User: The target is a bacterial IrrE N-terminal-like domain-containing protein.

Target sequence: MTTKSIISAALKLRREYGNIYNLIRDKGIILKYVDLDSSIRGLSVDNVIFINSSISSFEKEFVIAHEVGHYEFHDDSIRQFSKIEAFKGSREETQANLFATIFLQAKYKDCDNNDEIQKIINYVWCNYLNFK

Starting antibody Fv, numbered sequentially along each chain: VH: QVQLVQSGAEVKKPGSSVKVSCKASGGSFSDSIFHWVRQAPGQGLEYLGYIFPFVGYSNYNEKFKGRVTITADKSTSTAYMELSSLRSEDTAVYYCARHDSLSPRGSLEYWGQGTMVTVSS VL: DVVMTQSPLSLPVTLGQPASISCRSSQSLVRNGLTIWLYWFQQRPGQSPRRLIYKGSNRDSGVPDRFSGSGSGTDFTLKISRVEAEDVGVYYCMQSVLGIRTFGQGTKLEIK

In silico complex, binder last:
Amino acid sequence: MTTKSIISAALKLRREYGNIYNLIRDKGIILKYVDLDSSIRGLSVDNVIFINSSISSFEKEFVIAHEVGHYEFHDDSIRQFSKIEAFKGSREETQANLFATIFLQAKYKDCDNNDEIQKIINYVWCNYLNFK
Amino acid sequence: QVQLVQSGAEVKKPGSSVKVSCKASGGSFSDSIFHWVRQAPGQGLEYLGYIFPFVGYSNYNEKFKGRVTITADKSTSTAYMELSSLRSEDTAVYYCARHDSLSPRGSLEYWGQGTMVTVSS
Amino acid sequence: DVVMTQSPLSLPVTLGQPASISCRSSQSLVRNGLTIWLYWFQQRPGQSPRRLIYKGSNRDSGVPDRFSGSGSGTDFTLKISRVEAEDVGVYYCMQSVLGIRTFGQGTKLEIK
């Protein structure tokens, strides 16, 4: 998958479904909220997305969209959206962050060091979306 | 090397329950998916469901929902399938199968030797 | 449920000749036009099933190159270019597109 093909697919899915919750309902994706180690935001397997129950309501939408990126573009291997692994930059994790950023229409903005999701969004803008 | 070794054959009466074990060696137990598939004598393969031990999540074929329970014990690296309210139609060989989270190859990569369960009055 | 339909159900073949097994699904097994969620398994007499082909056309480790998988959408084929005596057994297709797996009925391959 190329950066351009991920962006194009995310925009098409956004036009088709409008928001992430419509997409998961219509795709038959199952959401489960589970207690996970605090270093893990979520993970996906098959058509099931597991969200750490400790994640704030704002973070939940991004984490759900990140895991939908795995559903749409990646195989049935198990993947984690970890606070630690988010900075390792695996190709598949980066693609999921790109999908989530585009689908949610998330924007670059200045943030403090405590906004981990905004840091990920800013990284996507700086590295893949032609932003300075 | 990945291996799956299942418990021995069982003979059961109608209305009872059976619990088949599947001991795994090799790979990461909790980061794998464990599947259960059965085969009645002379018949094809029928999928029962799976467990993801990392979170303890099980998903079942709706045909068996309410009668099948799939569990895992991380401390012994063993997956279990329990089938309740047994009928003669449940007579089958029960297989466990596994795929690892890091494998791009997908489902049902490694198989156990099978466990014959016979239900007769 | 995704229904998987195999044909033929019985396939007698002369040694050294090709064999072809068809599998049809009740819905597309291709997600996003990219990944094919179809698998082929071989079960030799008295043995556990063994995966042959994963994700449409990829041969598993140790599977001879005389086995090939092809197809897309709802129609898939397993081919054996030259049948050998060790190929006797039952072949199953399986889908995994929506979590709960379903198998075809099986195709019994026999030597004439």

Model: All structures and binding outcomes here are predictions from modeled complexes, not measurements.

User: What happens in the first trial, VL N32G?

Model: It is predicted to be tolerated, with no gain, so the starting design remains the current lead. VL Asn32 in CDR-L1 rests against target Glu72 and hydrogen-bonds to it. Glycine loses the packing but bonds through its backbone, while VL Trp37 picks up target His74, which may compensate.

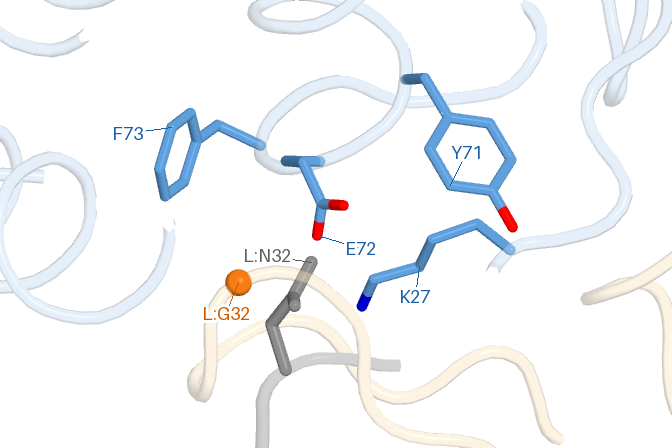
VL N32G near target Tyr71, Glu72 and Phe73, with the old side chain gray, the new one orange and target residues blue. The close-ups each come from a single predicted structure, whose polar contacts are dashed; a bond that most other predictions lack is treated as absent in the text.

User: What about VH Y57M + S101L?

Model: The calculation strongly disfavors the pair. In the current lead, VH Tyr57 in CDR-H2 lies against target Lys32, Val48 and Phe50, and VH Ser101 in CDR-H3 shares a backbone hydrogen bond with target Ile78. The variant cannot be placed reliably, and this trial alone cannot assign blame.

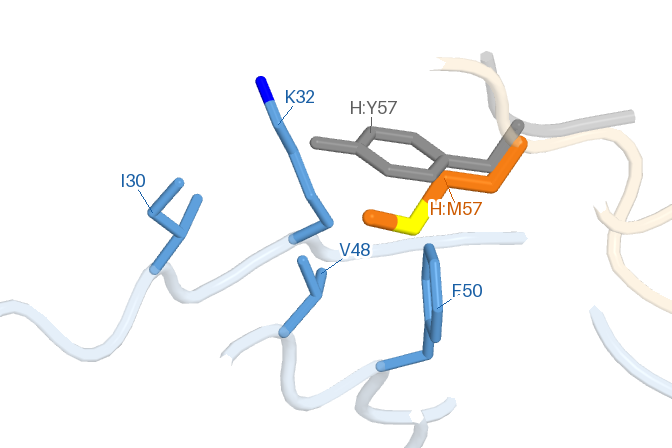
VH Y57M laid onto the earlier design's pose, beside target Lys32, Val48 and Phe50.

User: And VL R101Y?

Model: That swap is predicted to be damaging. VL Arg101 in CDR-L3 forms salt bridges with target Asp46 and Asp76. The new pose is uncertain, but neutral tyrosine cannot match those negative charges, a likely reason for the decline.

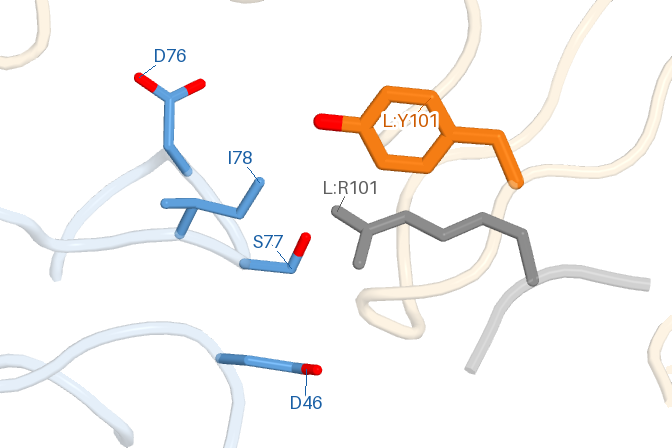
VL R101Y with target Asp46, Asp76, Ser77 and Ile78.

User: How does VL G99N fare?

Model: It is disfavored by the calculation. VL Gly99 in CDR-L3 just grazes target Asp46 and Asn47. No dependable pose emerges for asparagine, though the loop may need glycine's small size or backbone freedom.

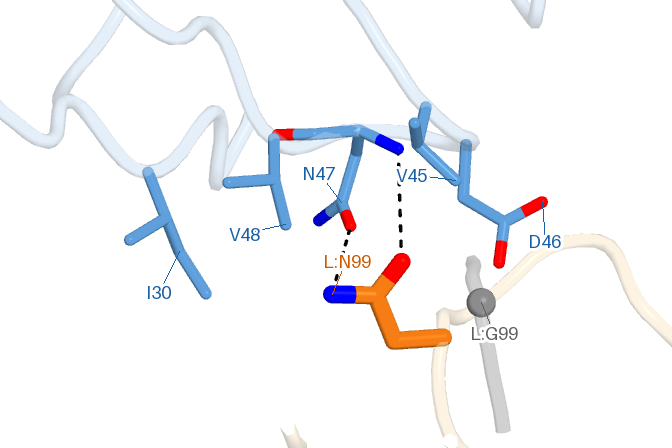
VL G99N near target Val45, Asp46 and Asn47.

User: What does VL L34M do?

Model: The prediction is essentially unchanged, and the swap is not kept. Leucine and methionine, both hydrophobic, sit against target Met1 from this CDR-L1 position.

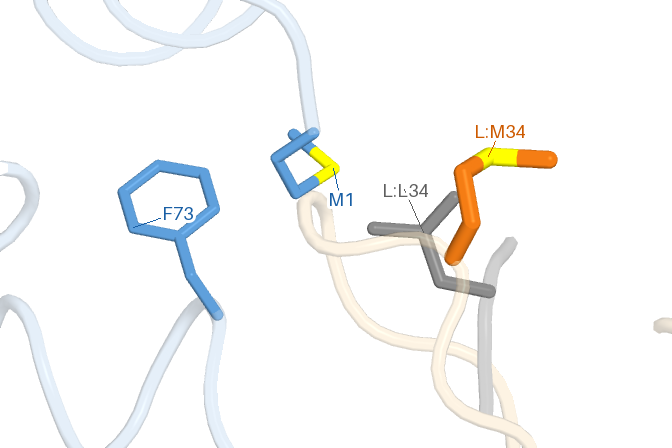
VL L34M beside target Met1 and Phe73.

User: What about VL N32S?

Model: It is predicted to be advantageous and becomes the current lead. Serine retains asparagine's hydrogen bonding and packing with target Glu72, adds backbone bonding to it, and touches target Phe73. VL Arg31 and Gly33 also engage Glu72, suggesting that the whole loop settles more closely against this helix.

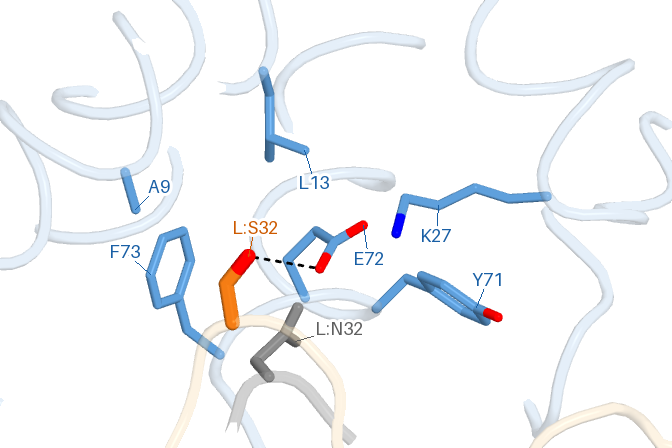
VL N32S with target Tyr71, Glu72 and Phe73.

User: And VL L34S on that design?

Model: The calculation is indifferent, so VL Leu34 stays. Serine gives up the contact with target Met1 and finds no stable replacement. Together with the methionine result, this suggests that contact contributes little.

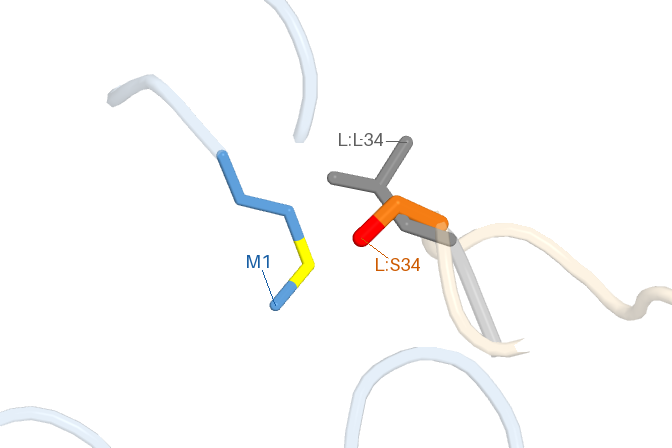
VL L34S near target Met1.

User: How does VL S32I + G99R turn out?

Model: It is predicted to be severely damaging, and its pose is unreliable. Isoleucine lacks serine's hydroxyl for bonding to target Glu72, and arginine adds bulk where glycine skimmed target Asp46 and Asn47. Either or both could be responsible.

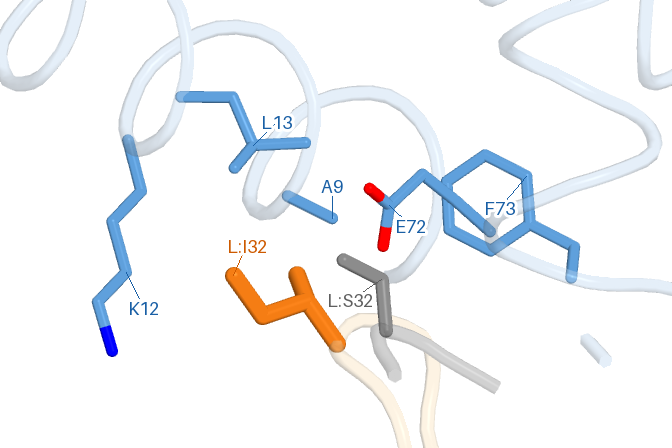
VL S32I among target Ala9, Leu13, Glu72 and Phe73.

User: What about VH S101L alone?

Model: The calculation favors it, and it joins VL Ser32 in the current lead. Leucine preserves the backbone bond and packing with target Ile78 and reaches target Val45, plausibly covering this hydrophobic patch better than serine. VH His99 also gains a hydrogen bond and packing with target Asp76. This casts suspicion on VH Y57M in the earlier pair, although that trial had a different VL background.

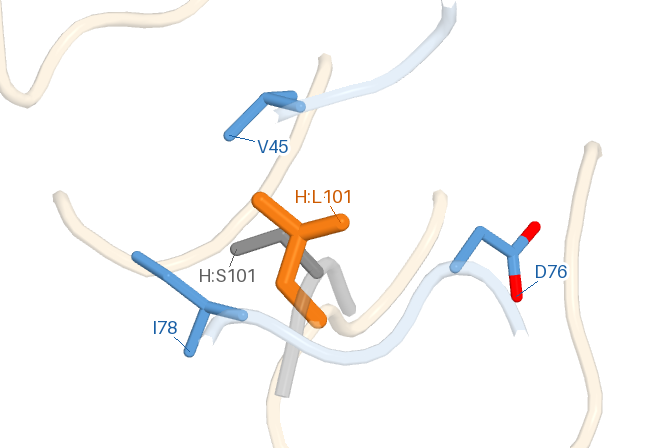
VH S101L beside target Val45, Asp76 and Ile78.

User: What happens with VH I33T + VL S32N?

Model: The pair is predicted to be advantageous, and both swaps carry forward. VH Ile33 in CDR-H1 presses against target Val45, whereas threonine only brushes it. The restored VL Asn32 holds target Glu72 and Phe73 much as serine does, so that arrangement does not require serine. VH Ser103 loses its backbone bond to target Ser77. These contacts do not explain the gain, and neither swap can take sole credit.

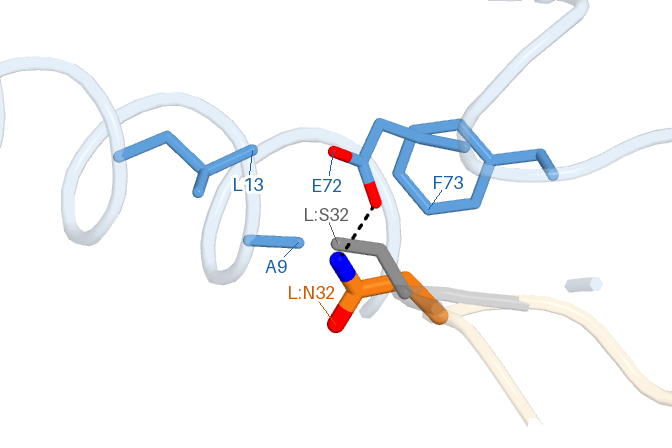
VL S32N near target Ala9, Leu13, Glu72 and Phe73.

User: And VH D31Y + Y57I?

Model: This combination is heavily disfavored by the calculation. VH Asp31 in CDR-H1 hardly reaches target Ile78, while tyrosine there meets target Leu36, Asp37, Ile40 and Leu43 and bonds to the Asp37 backbone. VH Ile57, however, keeps only target Phe50, losing Lys32 and Val48. The pose shifts, separating VH Phe52 from target Ile78 and VH Phe54 from target Leu43, and breaking the bond from VH His99 to target Asp76. The new contacts apparently cannot repay those losses.

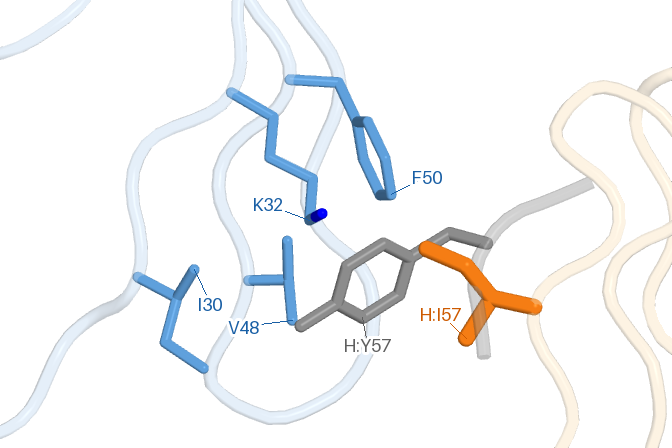
VH Y57I with target Ile30, Lys32, Val48 and Phe50.

User: How about VH Y57F?

Model: It is predicted to be tolerated, leaving the current lead in place. Phenylalanine still covers target Lys32, Val48 and Phe50 and adds Ile30. The aromatic ring therefore seems to matter more than the hydroxyl, consistent with the poor results for pairs containing methionine or isoleucine here.

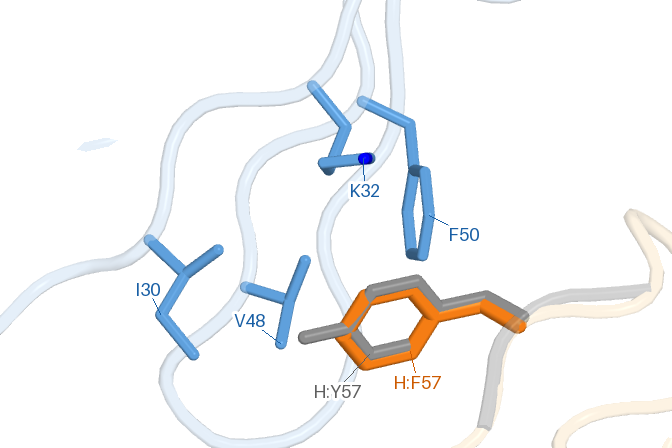
VH Y57F beside target Ile30, Lys32, Val48 and Phe50.

User: What does VL L98Q do?

Model: It makes little computed difference and is not adopted. VL Leu98 in CDR-L3 has no lasting target contact, and glutamine only grazes target Asp46, so the position appears peripheral.

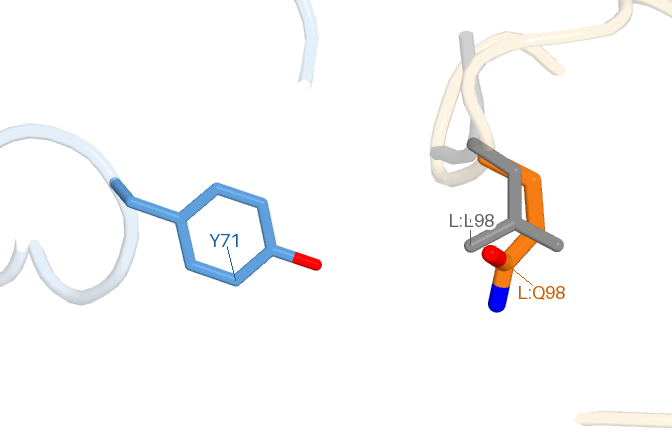
VL L98Q shown with target Tyr71.

User: And VH G106P?

Model: Proline is predicted to be damaging here. VH Gly106 in CDR-H3 lightly touches target Asp76, and proline loses that contact. Asp76 also loses its hydrogen bond from VH His99 and its salt bridge with VL Lys55, while VL Asn32 stops packing against target Glu72. VL Thr35 and Lys55 gain contacts with target Asp75, apparently too little to compensate. Proline's rigid backbone may reshape the loop.

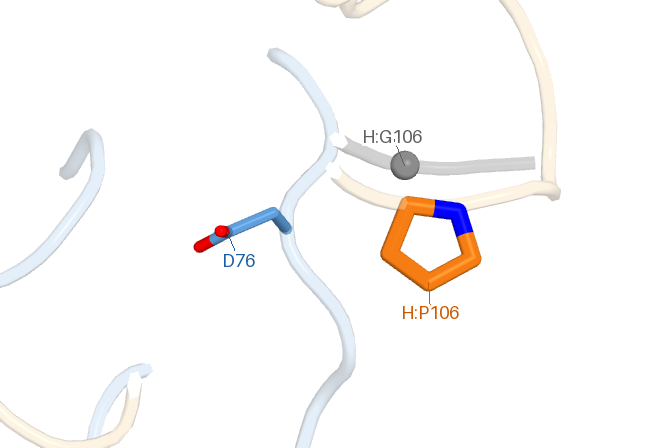
VH G106P near target Asp76.

User: What about VL G33Y?

Model: The calculation disfavors it, so the current lead stands. VL Gly33 bonds backbone to backbone with target Glu72. Tyrosine instead rests on target Ala9 and Phe73, while VL Asn32 loses its own backbone bond to Glu72 and VL Arg31 its packing there. Fitting the ring probably pulls the loop out of position.

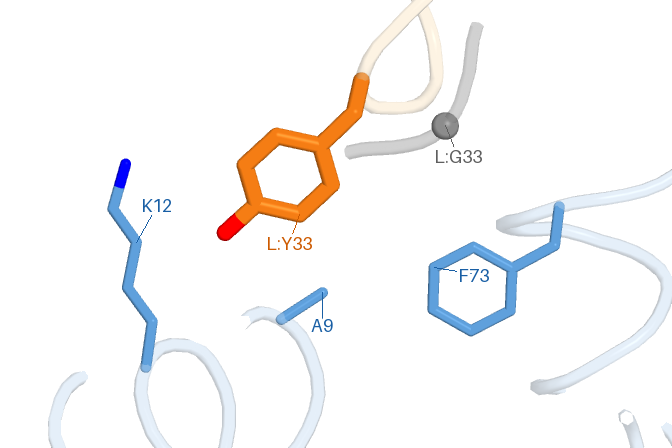
VL G33Y, with the old binder laid onto the new pose, near target Ala9, Lys12 and Phe73.

User: Which design ranks highest overall?

Model: The one carrying VH I33T + S101L, with VL back at its starting sequence. It is predicted to be far better than the start, and its interface is modeled with confidence.

Final sequence: VH: QVQLVQSGAEVKKPGSSVKVSCKASGGSFSDSTFHWVRQAPGQGLEYLGYIFPFVGYSNYNEKFKGRVTITADKSTSTAYMELSSLRSEDTAVYYCARHDLLSPRGSLEYWGQGTMVTVSS VL: DVVMTQSPLSLPVTLGQPASISCRSSQSLVRNGLTIWLYWFQQRPGQSPRRLIYKGSNRDSGVPDRFSGSGSGTDFTLKISRVEAEDVGVYYCMQSVLGIRTFGQGTKLEIK

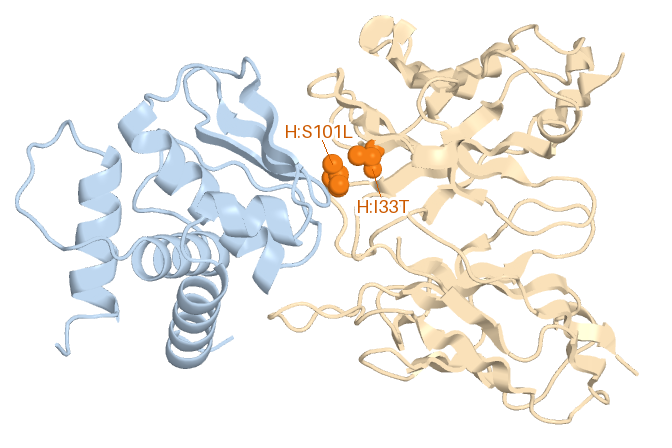
The whole final complex, with the target pale blue, the binder pale orange and the side chains that differ from the start as orange spheres.

User: What does this target want from a binder?

Model: The predictions favor hydrophobic coverage of target Leu43, Val45, Val48, Phe50 and Ile78. VH Phe52, Phe54 and Val55 supply it, along with an aromatic ring at VH position 57 and leucine at VH position 101, whose backbone also bonds to Ile78.

They also favor charged and polar partners for the target's acids: VL Arg101 and VH Tyr50 for Asp46, VL Lys55 for Asp75 and Asp76, and VH His99 for Asp76, with VL Trp37 packed alongside. Target Glu72 suits a small polar residue, asparagine or serine, at VL position 32, followed by glycine.

VL positions 34 and 98 appear permissive. The predictions argue against removing the charge of VL Arg101, replacing VL Gly33, VL Gly99 or VH Gly106 with larger or stiffer residues, and adding packing at the expense of the hydrogen bonds to target Glu72 and Asp76.